# Tuning a nanobody against a DUF4376 domain-containing protein

The starting design was a nanobody (VHH) that lay against a helical face of its target, a DUF4376 domain-containing protein from Vogesella sp. EB, and reached onto the neighbouring loops.

Target sequence: MTRQQFGAARAAKLAELERDCSNAIIAGFASAALGNVHTYPAKDTDQQNLASSVLSSLMPNLPIDWATPFWCADENGNWAMRPHSATQIQQVGIDGKSAIIVAIQCKAVLEATMMAIDLYAPDATERLEAIKWPA

Starting nanobody: QVQLQESGGGVVGPGGSLRLACAFSGRINIIVLVAWFRQTPGEERDFVAAIQMVSGSPSYGDFVEGRFTITRDNAKNTVNLQMNFLKPEDTADYYCAATPLGRPLYRFAYWGQGTQVTVSS

Predicted structure:
């Protein structure tokens, strides 16, 4: 493989890892904010709704019993709009952000492995092709 | 794949303490949330505690009432459950479980074998 061909293959692998990272992020995340573990959606509009809900929970002069409904699934897979207190929806926000950080860090590790490949090594192509998102 | 191994179960008197540990091995860099569950024979599994592996934020089941503390030790690749003021109703098999990146939590992908906690009255 030429230097130019390896550079193109590396760019293609980077694009593949970017798609995999995006897919992992939108798959959803877990939070125990409601005292039991629930699953939360994480498509782009879900992330916007969560950010808006967290922002609303931070407004001044909220009643002590303030709550916002938010779509989530219980441990049996039953989806419903469930009330979240200010503290609870803020915890969901932290948990969603943490899941995104895990995905980004996973991609960063794979990218670093890819950039460390010596393109002149006889196994360079095999090492590049072996770089895969975790199953 | 990720393997989970619990330890620290045993027999203790009421009001006593135990410290459970859940050790991870394998591809641990994809773990997002670790949780402890407990189960008595013939009953549904109860949520005990969970910890976010990035933020360190803990969550607890209602019955815990401040008696248990979940922590992580990234250097040892463990999550620990400190259990204080134990009651006979805490007697159960305790399981750790982990959800990896990209898999919603209602389906935990990885489970340990469990460790028995017995609080004799």
């Amino acid at each position: 493989m030429t230097r130019q061909q390896f550079g193109a293959a590396r760019a293609a692998k980077l694009a593949e890892l970017e798609r995999d990272c995006s897919n992992a992020i939108i798959a959803g995340f877990a939070s125990a904010a409601l005292g039991n573990v629930h699953t939360y959606p994480a498509k782009d509009t879900d992330q916007q709704n969560l950010a808006s809900s967290v922002l609303s929970s931070l407004m001044p002069n909220l009643p002590i019993d303030w709550a916002t409904p938010f779509w989530c699934a219980d441990e049996n897979g039953n989806w419903a709009m469930r009330p979240h207190s200010a503290t609870q929806i803020q915890q969901v926000g932290i948990d969603g952000k943490s899941a995104i950080i895990v995905a980004i860090q996973c991609k960063a590790v794979l990218e670093a492995t890819m950039m460390a490949i010596d393109l002149y090594a006889p196994d360079a192509t095999e090492r590049l092709e072996a770089i895969k998102w975790p199953a | 794949q990720v393997q989970l191994q619990e330890s620290g179960g045993g027999v203790v008197g009421p009001g006593g303490s135990l410290r459970l540990a859940c050790a991870f091995s394998g591809r641990i860099n994809i773990i997002v949330l670790v949780a402890w569950f407990r189960q008595t024979p013939g009953e549904e599994r109860d949520f005990v505690a969970a910890i976010q592996m990035v933020s360190g934020s803990p969550s607890y089941g209602d019955f815990v009432e401040g008696r248990f503390t979940i922590t992580r030790d990234n250097a040892k690749n463990t999550v620990n459950l400190q259990m204080n003021f134990l009651k006979p109703e805490d007697t159960a098999d305790y399981y750790c479980a982990a959800t990896p990146l990209g898999r919603p939590l209602y389906r935990f992908a990885y489970w340990g074998q469990g460790t028995q906690v017995t609080v004799s009255s």

Every structure and binding outcome described here was computed, and none was measured. Residues are numbered sequentially along each chain, without an antibody numbering scheme.

In CDR3, Leu101 sat among target Ala24, Val102, Ala103, Cys106 and Trp133, while Tyr106 and Phe108 met target Thr39 and Val37, respectively. CDR1 placed Ile30 on target Pro134 and Val32 on target Ala99 and Val102. In CDR2, Gln52 rested against target Asp95, Val54 covered target Ser98 and Ile101, and Ser59 hydrogen-bonded to the backbone of target Ala32. Framework Phe47 lay across target Ala32, Gly35, Asn36 and Val37.

Each design below was compared with its parent, the best design up to that point.

## 1. Q52R

Q52R was predicted to impair binding severely. The CDR2 glutamine had rested against target Asp95, and an arginine might seem a natural partner for that acid. However, no reliable complex emerged, so the arginine's contacts could not be read. Its longer side chain may have been hard to accommodate. The starting design remained the parent.

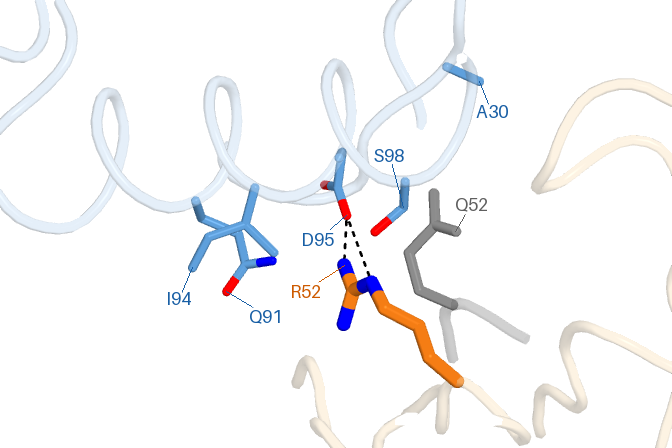
Q52R beside target Ala30, Gln91, Ile94, Asp95 and Ser98, with the old side chain in gray, the new one in orange and target residues in blue. Dashes in these pictures mark polar contacts in a single prediction; the text goes by what most predictions agree on, which may be fewer bonds.

## 2. F108Y

With F108Y, predicted affinity was far lower. Phe108 in CDR3 had leaned on target Val37, whereas the tyrosine design could not be placed on the target with confidence. Tyrosine adds only a hydroxyl, but burying a polar group without a hydrogen-bond partner is costly, which is one possible explanation. Phenylalanine stayed.

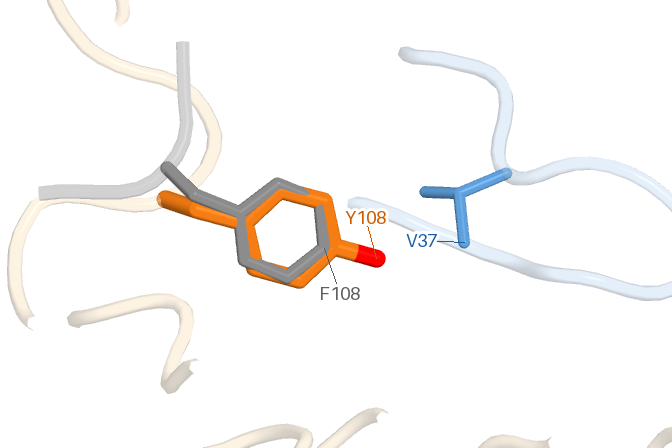
F108Y next to target Val37.

## 3. L101V

Predicted affinity increased with L101V. The leucine had reached target Ala24, Val102, Ala103, Cys106 and Trp133, while the shorter valine settled on just Val102 and Ala103 of that group. Elsewhere, binder Tyr106 gained a contact with target Ala73 and a hydrogen bond to target Trp79, and binder Phe47 lost target Ala32.

A side chain that touches less can still fit better, and the compact valine may have let CDR3 seat more comfortably. This design became the parent.

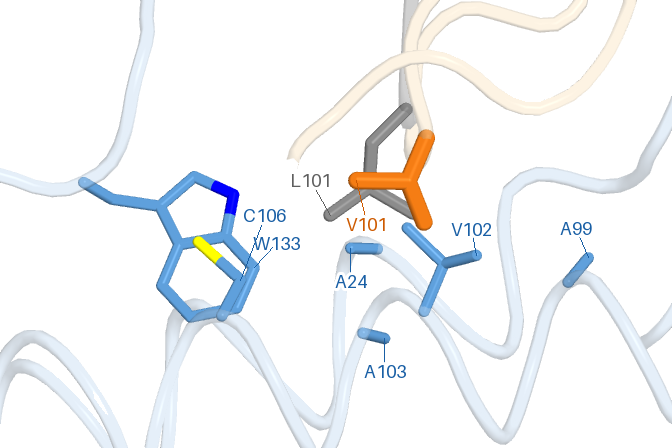
L101V among target Ala24, Ala99, Val102, Ala103, Cys106 and Trp133.

## 4. N29F

N29F was predicted to improve binding. The CDR1 asparagine had only grazed target Val102, Cys106 and Val109, but phenylalanine lay against the latter two. An aromatic ring plausibly covered this nonpolar stretch of helix better than a small polar amide could.

Binder Phe47 regained target Ala32, and binder Val101 reached target Trp133. In exchange, binder Arg27 left target Pro134, and binder Tyr106 lost both its contact with target Gly77 and its hydrogen bond to target Trp79. N29F was carried forward alongside L101V.

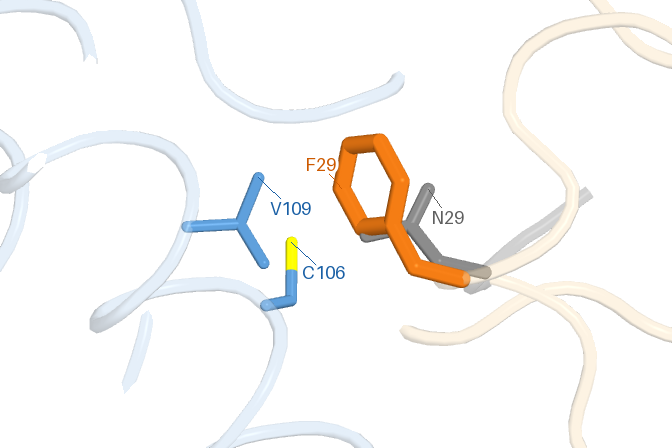
N29F with target Cys106 and Val109.

## 5. V101A

V101A decreased predicted affinity. In this parent, the valine touched target Val102, Ala103, Cys106 and Trp133, and alanine failed to reach the cysteine and tryptophan. A lone methyl group probably left the hydrophobic site underfilled.

Binder Gln52 also lost its packing against target Asp95, and binder Tyr106 traded target Thr39 for Gly77. Binder Ile30 gained target Cys106, and the backbone of binder Leu105 hydrogen-bonded to target Thr39, but these additions evidently did not compensate. Valine was kept.

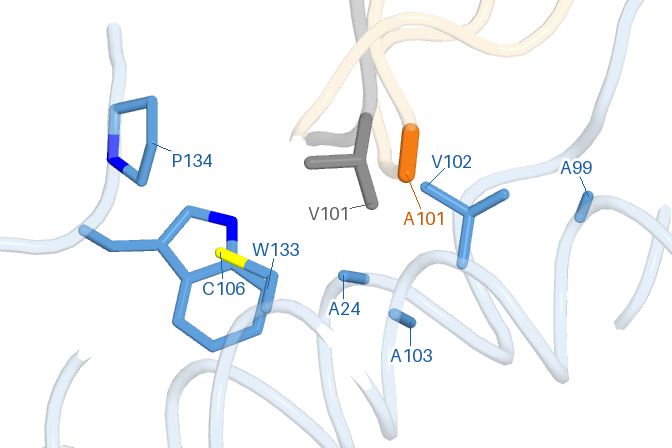
V101A surrounded by target Ala24, Ala99, Val102, Ala103, Cys106, Trp133 and Pro134.

## 6. G102R

Predicted affinity was essentially unchanged by G102R. The CDR3 glycine had scarcely met target Ala24. Arginine extended to the target's C-terminal Pro134 and Ala135, hydrogen-bonding to the latter's backbone. The backbone of binder Val101 also bonded to target Trp133, and binder Arg103 touched target Asn23.

The cost of ordering and desolvating a long, charged side chain may have cancelled these gains. The substitution was not adopted.

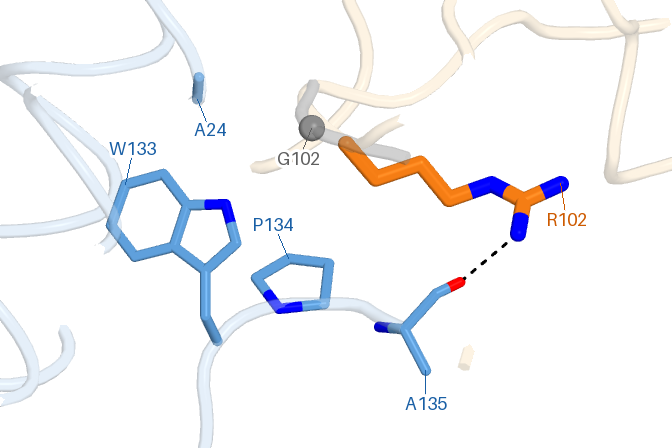
G102R near target Ala24, Trp133, Pro134 and Ala135.

## 7. L105F

L105F was predicted to leave binding about the same. The CDR3 leucine had no consistent partner on the target, and phenylalanine found one in Thr39, on a target strand. Laying a ring against a small, partly polar residue perhaps buried too little surface to matter. The parent kept its leucine.

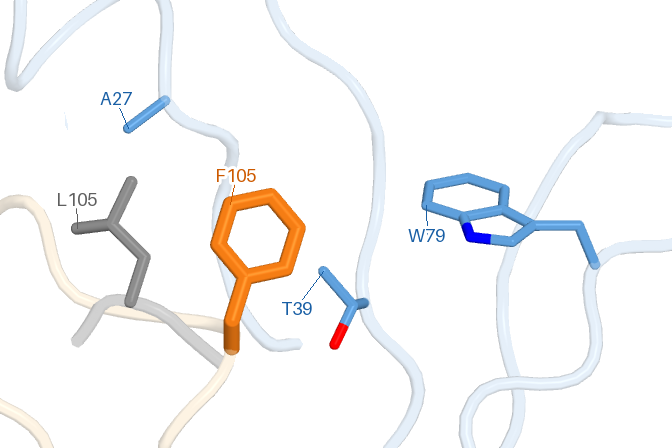
L105F with target Ala27, Thr39 and Trp79, the parent binder superimposed on the new pose.

## 8. Q52R

On the parent carrying N29F+L101V, Q52R gave much lower predicted affinity. Here the glutamine had both packed against target Asp95 and hydrogen-bonded to it. Arginine kept the packing and formed a salt bridge, and binder Arg107 gained target Glu75. However, binder Val101 lost target Trp133, and binder Tyr106 lost target Thr39.

Arginine had now fared badly in both backgrounds, suggesting that making room for it cost more than charge pairing returned. Glutamine was retained.

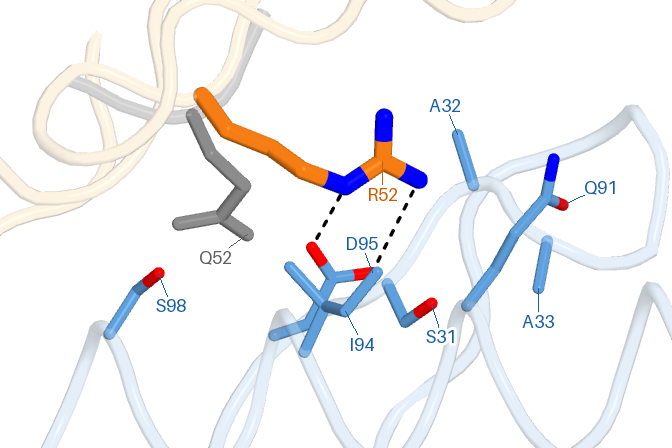
Q52R among target Ser31, Ala32, Ala33, Gln91, Ile94, Asp95 and Ser98.

## 9. V101L

V101L, a return to the starting residue, was predicted to impair binding. Leucine touched the same target residues as valine, namely Val102, Ala103, Cys106 and Trp133, so the contacts did not explain the difference. The result did agree with design 3: valine was favored over leucine both with and without N29F, and it stayed.

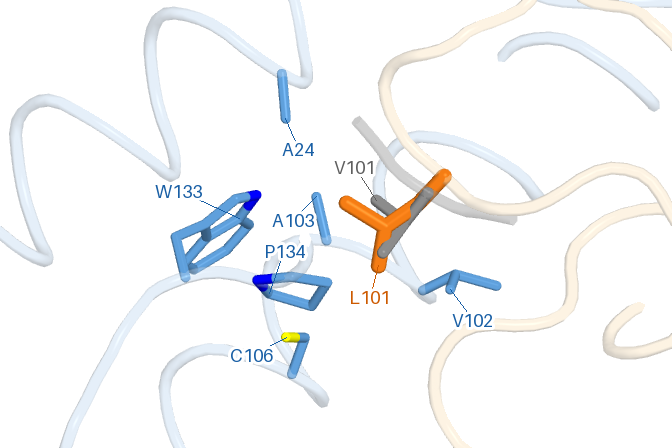
V101L with target Ala24, Val102, Ala103, Cys106, Trp133 and Pro134.

## 10. R103E

Predicted affinity decreased sharply with R103E. The CDR3 arginine had only brushed target Ala135, yet the glutamate design yielded no trustworthy binding pose. Because Ala135 ends the target chain, a negative side chain might have been repelled by the terminal carboxylate. The loss of arginine itself could equally have been responsible. The parent was unchanged.

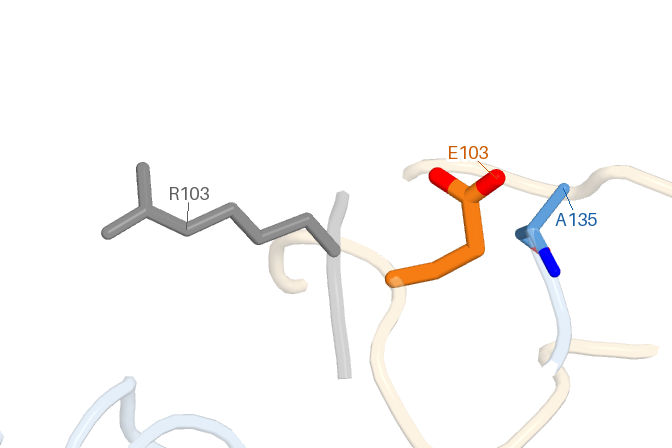
R103E beside target Ala135.

## 11. V101W

For V101W, predicted affinity was far lower than the parent's. Tryptophan kept the valine's contacts with target Val102, Ala103, Cys106 and Trp133 and added target Ala24 and Pro134. The bulky indole probably crowded the site despite its wider reach. With alanine, leucine and tryptophan all behind valine, this position appeared to select closely for size and shape, and valine remained.

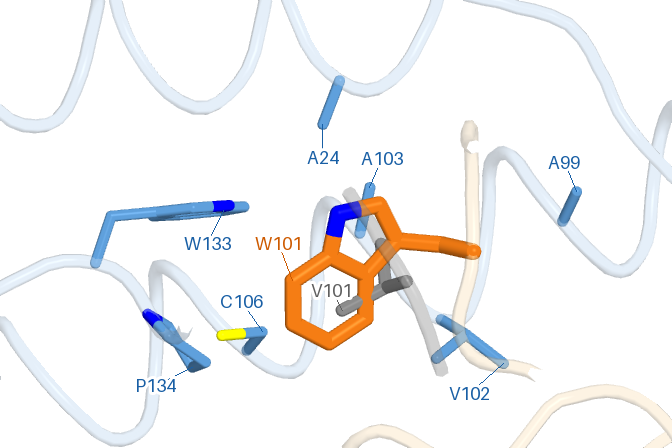
V101W amid target Ala24, Ala99, Val102, Ala103, Cys106, Trp133 and Pro134.

## 12. R103F

R103F was predicted to impair binding greatly. Where arginine had lightly touched target Ala135, phenylalanine lay on target Pro134, and the nanobody shifted its pose. Binder Ser57 gained a hydrogen bond to target Gln91, and binder Asp62 met target Gly35 through packing and a hydrogen bond between backbones.

CDR1 meanwhile lost its hold, with Phe29 leaving target Cys106 and Val109, and Ile30 leaving target Pro134. Those hydrophobic contacts were probably worth more than their replacements. The substitution was dropped.

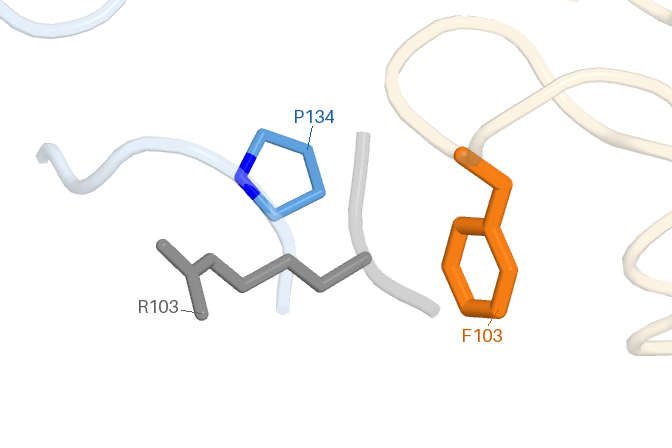
R103F and target Pro134, with the parent binder overlaid on the new pose.

## 13. V32W

V32W brought a large decrease in predicted affinity. The CDR1 valine had fitted against target Ala99 and Val102. Tryptophan kept both and also reached the target's Phe29 and Ala30. No lost contact accounted for the result, though so large a ring may have strained a spot already well filled. Valine was left in place.

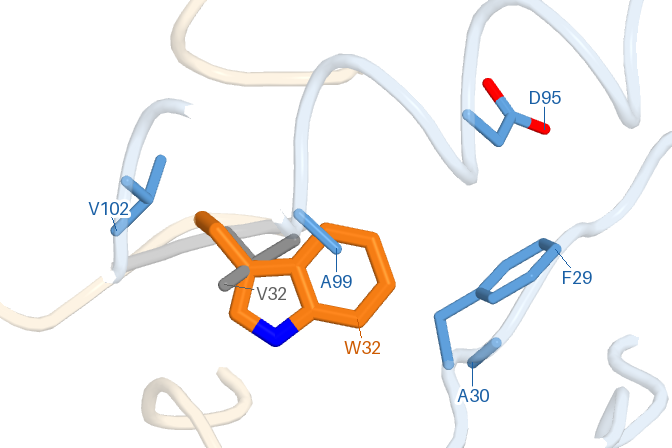
V32W with target Phe29, Ala30, Asp95, Ala99 and Val102.

## 14. R103W

With R103W, predicted affinity was much lower. The arginine's glancing contact with target Ala135 gave way to an equally slight one with target Pro134, and the pose moved. Binder Ser57 hydrogen-bonded to target Gln91, while binder Asp62 and Leu105 met target Gly35 and Ala99, respectively.

As with R103F, binder Phe29 came off target Cys106 and Val109, and binder Ile30 off target Pro134. Since acidic and aromatic replacements all did poorly, the arginine may have helped to orient the nanobody despite touching so little. It was retained.

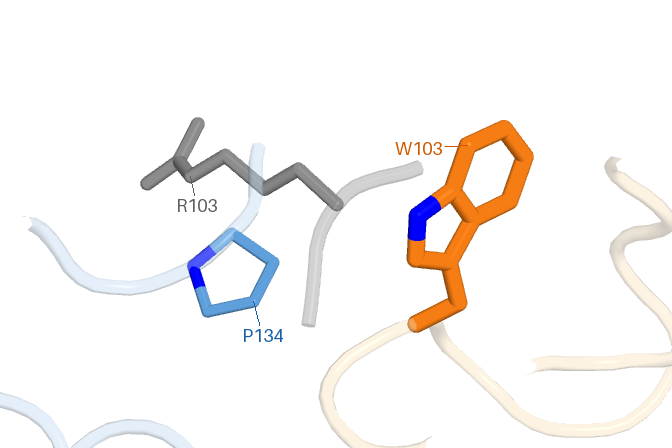
R103W near target Pro134, with the parent binder laid over the new pose.

## 15. L33M

Predicted affinity was higher with L33M. The CDR1 leucine had skimmed target Ala30, and methionine made only marginal contact with target Ala30 and Val37, which hardly explained the gain. The clearer changes lay elsewhere: binder Phe29 extended its packing to target Leu110, and binder Ser57 hydrogen-bonded to target Gln91.

The flexible, unbranched methionine may have allowed the surrounding loops to settle more favorably. L33M joined N29F and L101V in the parent.

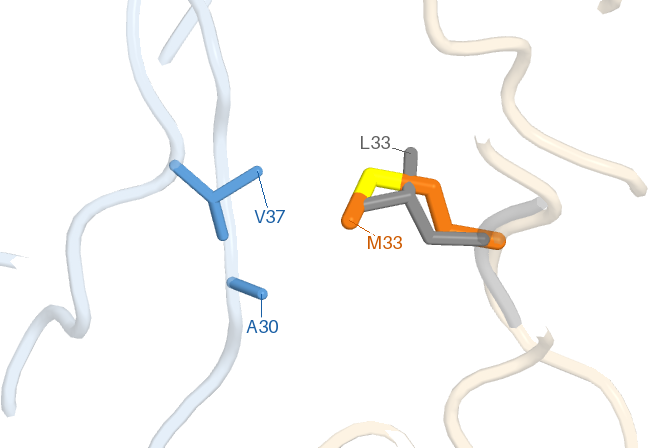
L33M alongside target Ala30 and Val37.

## 16. I30R

I30R was predicted to impair binding markedly. Like the CDR1 isoleucine, arginine rested on target Pro134, and it added a hydrogen bond to the backbone of target Ala135. However, binder Phe29 lost target Leu110, and binder Val101 lost target Trp133. A polar bond at the chain's end was probably poor compensation for disturbed hydrophobic packing. The substitution was not kept.

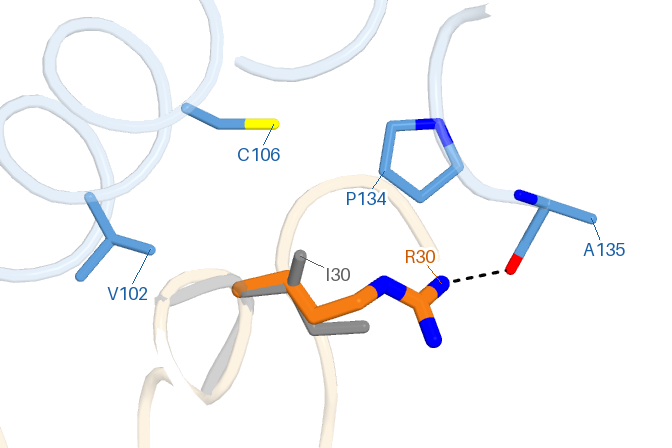
I30R with target Val102, Cys106, Pro134 and Ala135.

## The final design

The best design carried N29F+L33M+L101V. Its predicted affinity was far higher than that of the starting nanobody, and its interface was modelled with confidence.

Final sequence: QVQLQESGGGVVGPGGSLRLACAFSGRIFIIVMVAWFRQTPGEERDFVAAIQMVSGSPSYGDFVEGRFTITRDNAKNTVNLQMNFLKPEDTADYYCAATPVGRPLYRFAYWGQGTQVTVSS

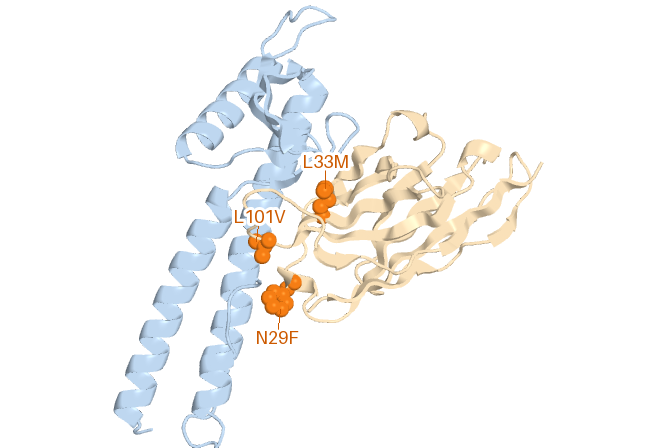
The whole final complex, with the target in pale blue, the binder in pale orange and the side chains changed by N29F+L33M+L101V as orange spheres.

## What this target wants from a binder

The predictions favored closely fitted nonpolar side chains along the target helix from Ala99 to Leu110 and on the nearby target Trp133 and Pro134. On the binder, that meant an aromatic ring at position 29, isoleucine at 30 and compact valines at 32 and 101. Methionine at 33 seemed to help indirectly.

Further along the helix, the favored design used neutral polar groups, with binder Gln52 and Ser57 hydrogen-bonding to target Asp95 and Gln91. Binder Phe47 and Phe108 covered the target loop around Val37, and binder Arg103 ended up hydrogen-bonded to the backbone of target Ala135. Binder Val54, Ser59 and Pro104 added packing, though no alternatives to them were tried.

The predictions disfavored tryptophan at binder positions 32 and 101, alanine or leucine at 101, arginine at 30 or 52, tyrosine at 108, and acidic or aromatic residues at 103. Extra contacts from binder positions 102 and 105 made little difference. Overall, they favored preserving the hydrophobic fit of CDR1 and CDR3 over adding a salt bridge or hydrogen bond at its expense.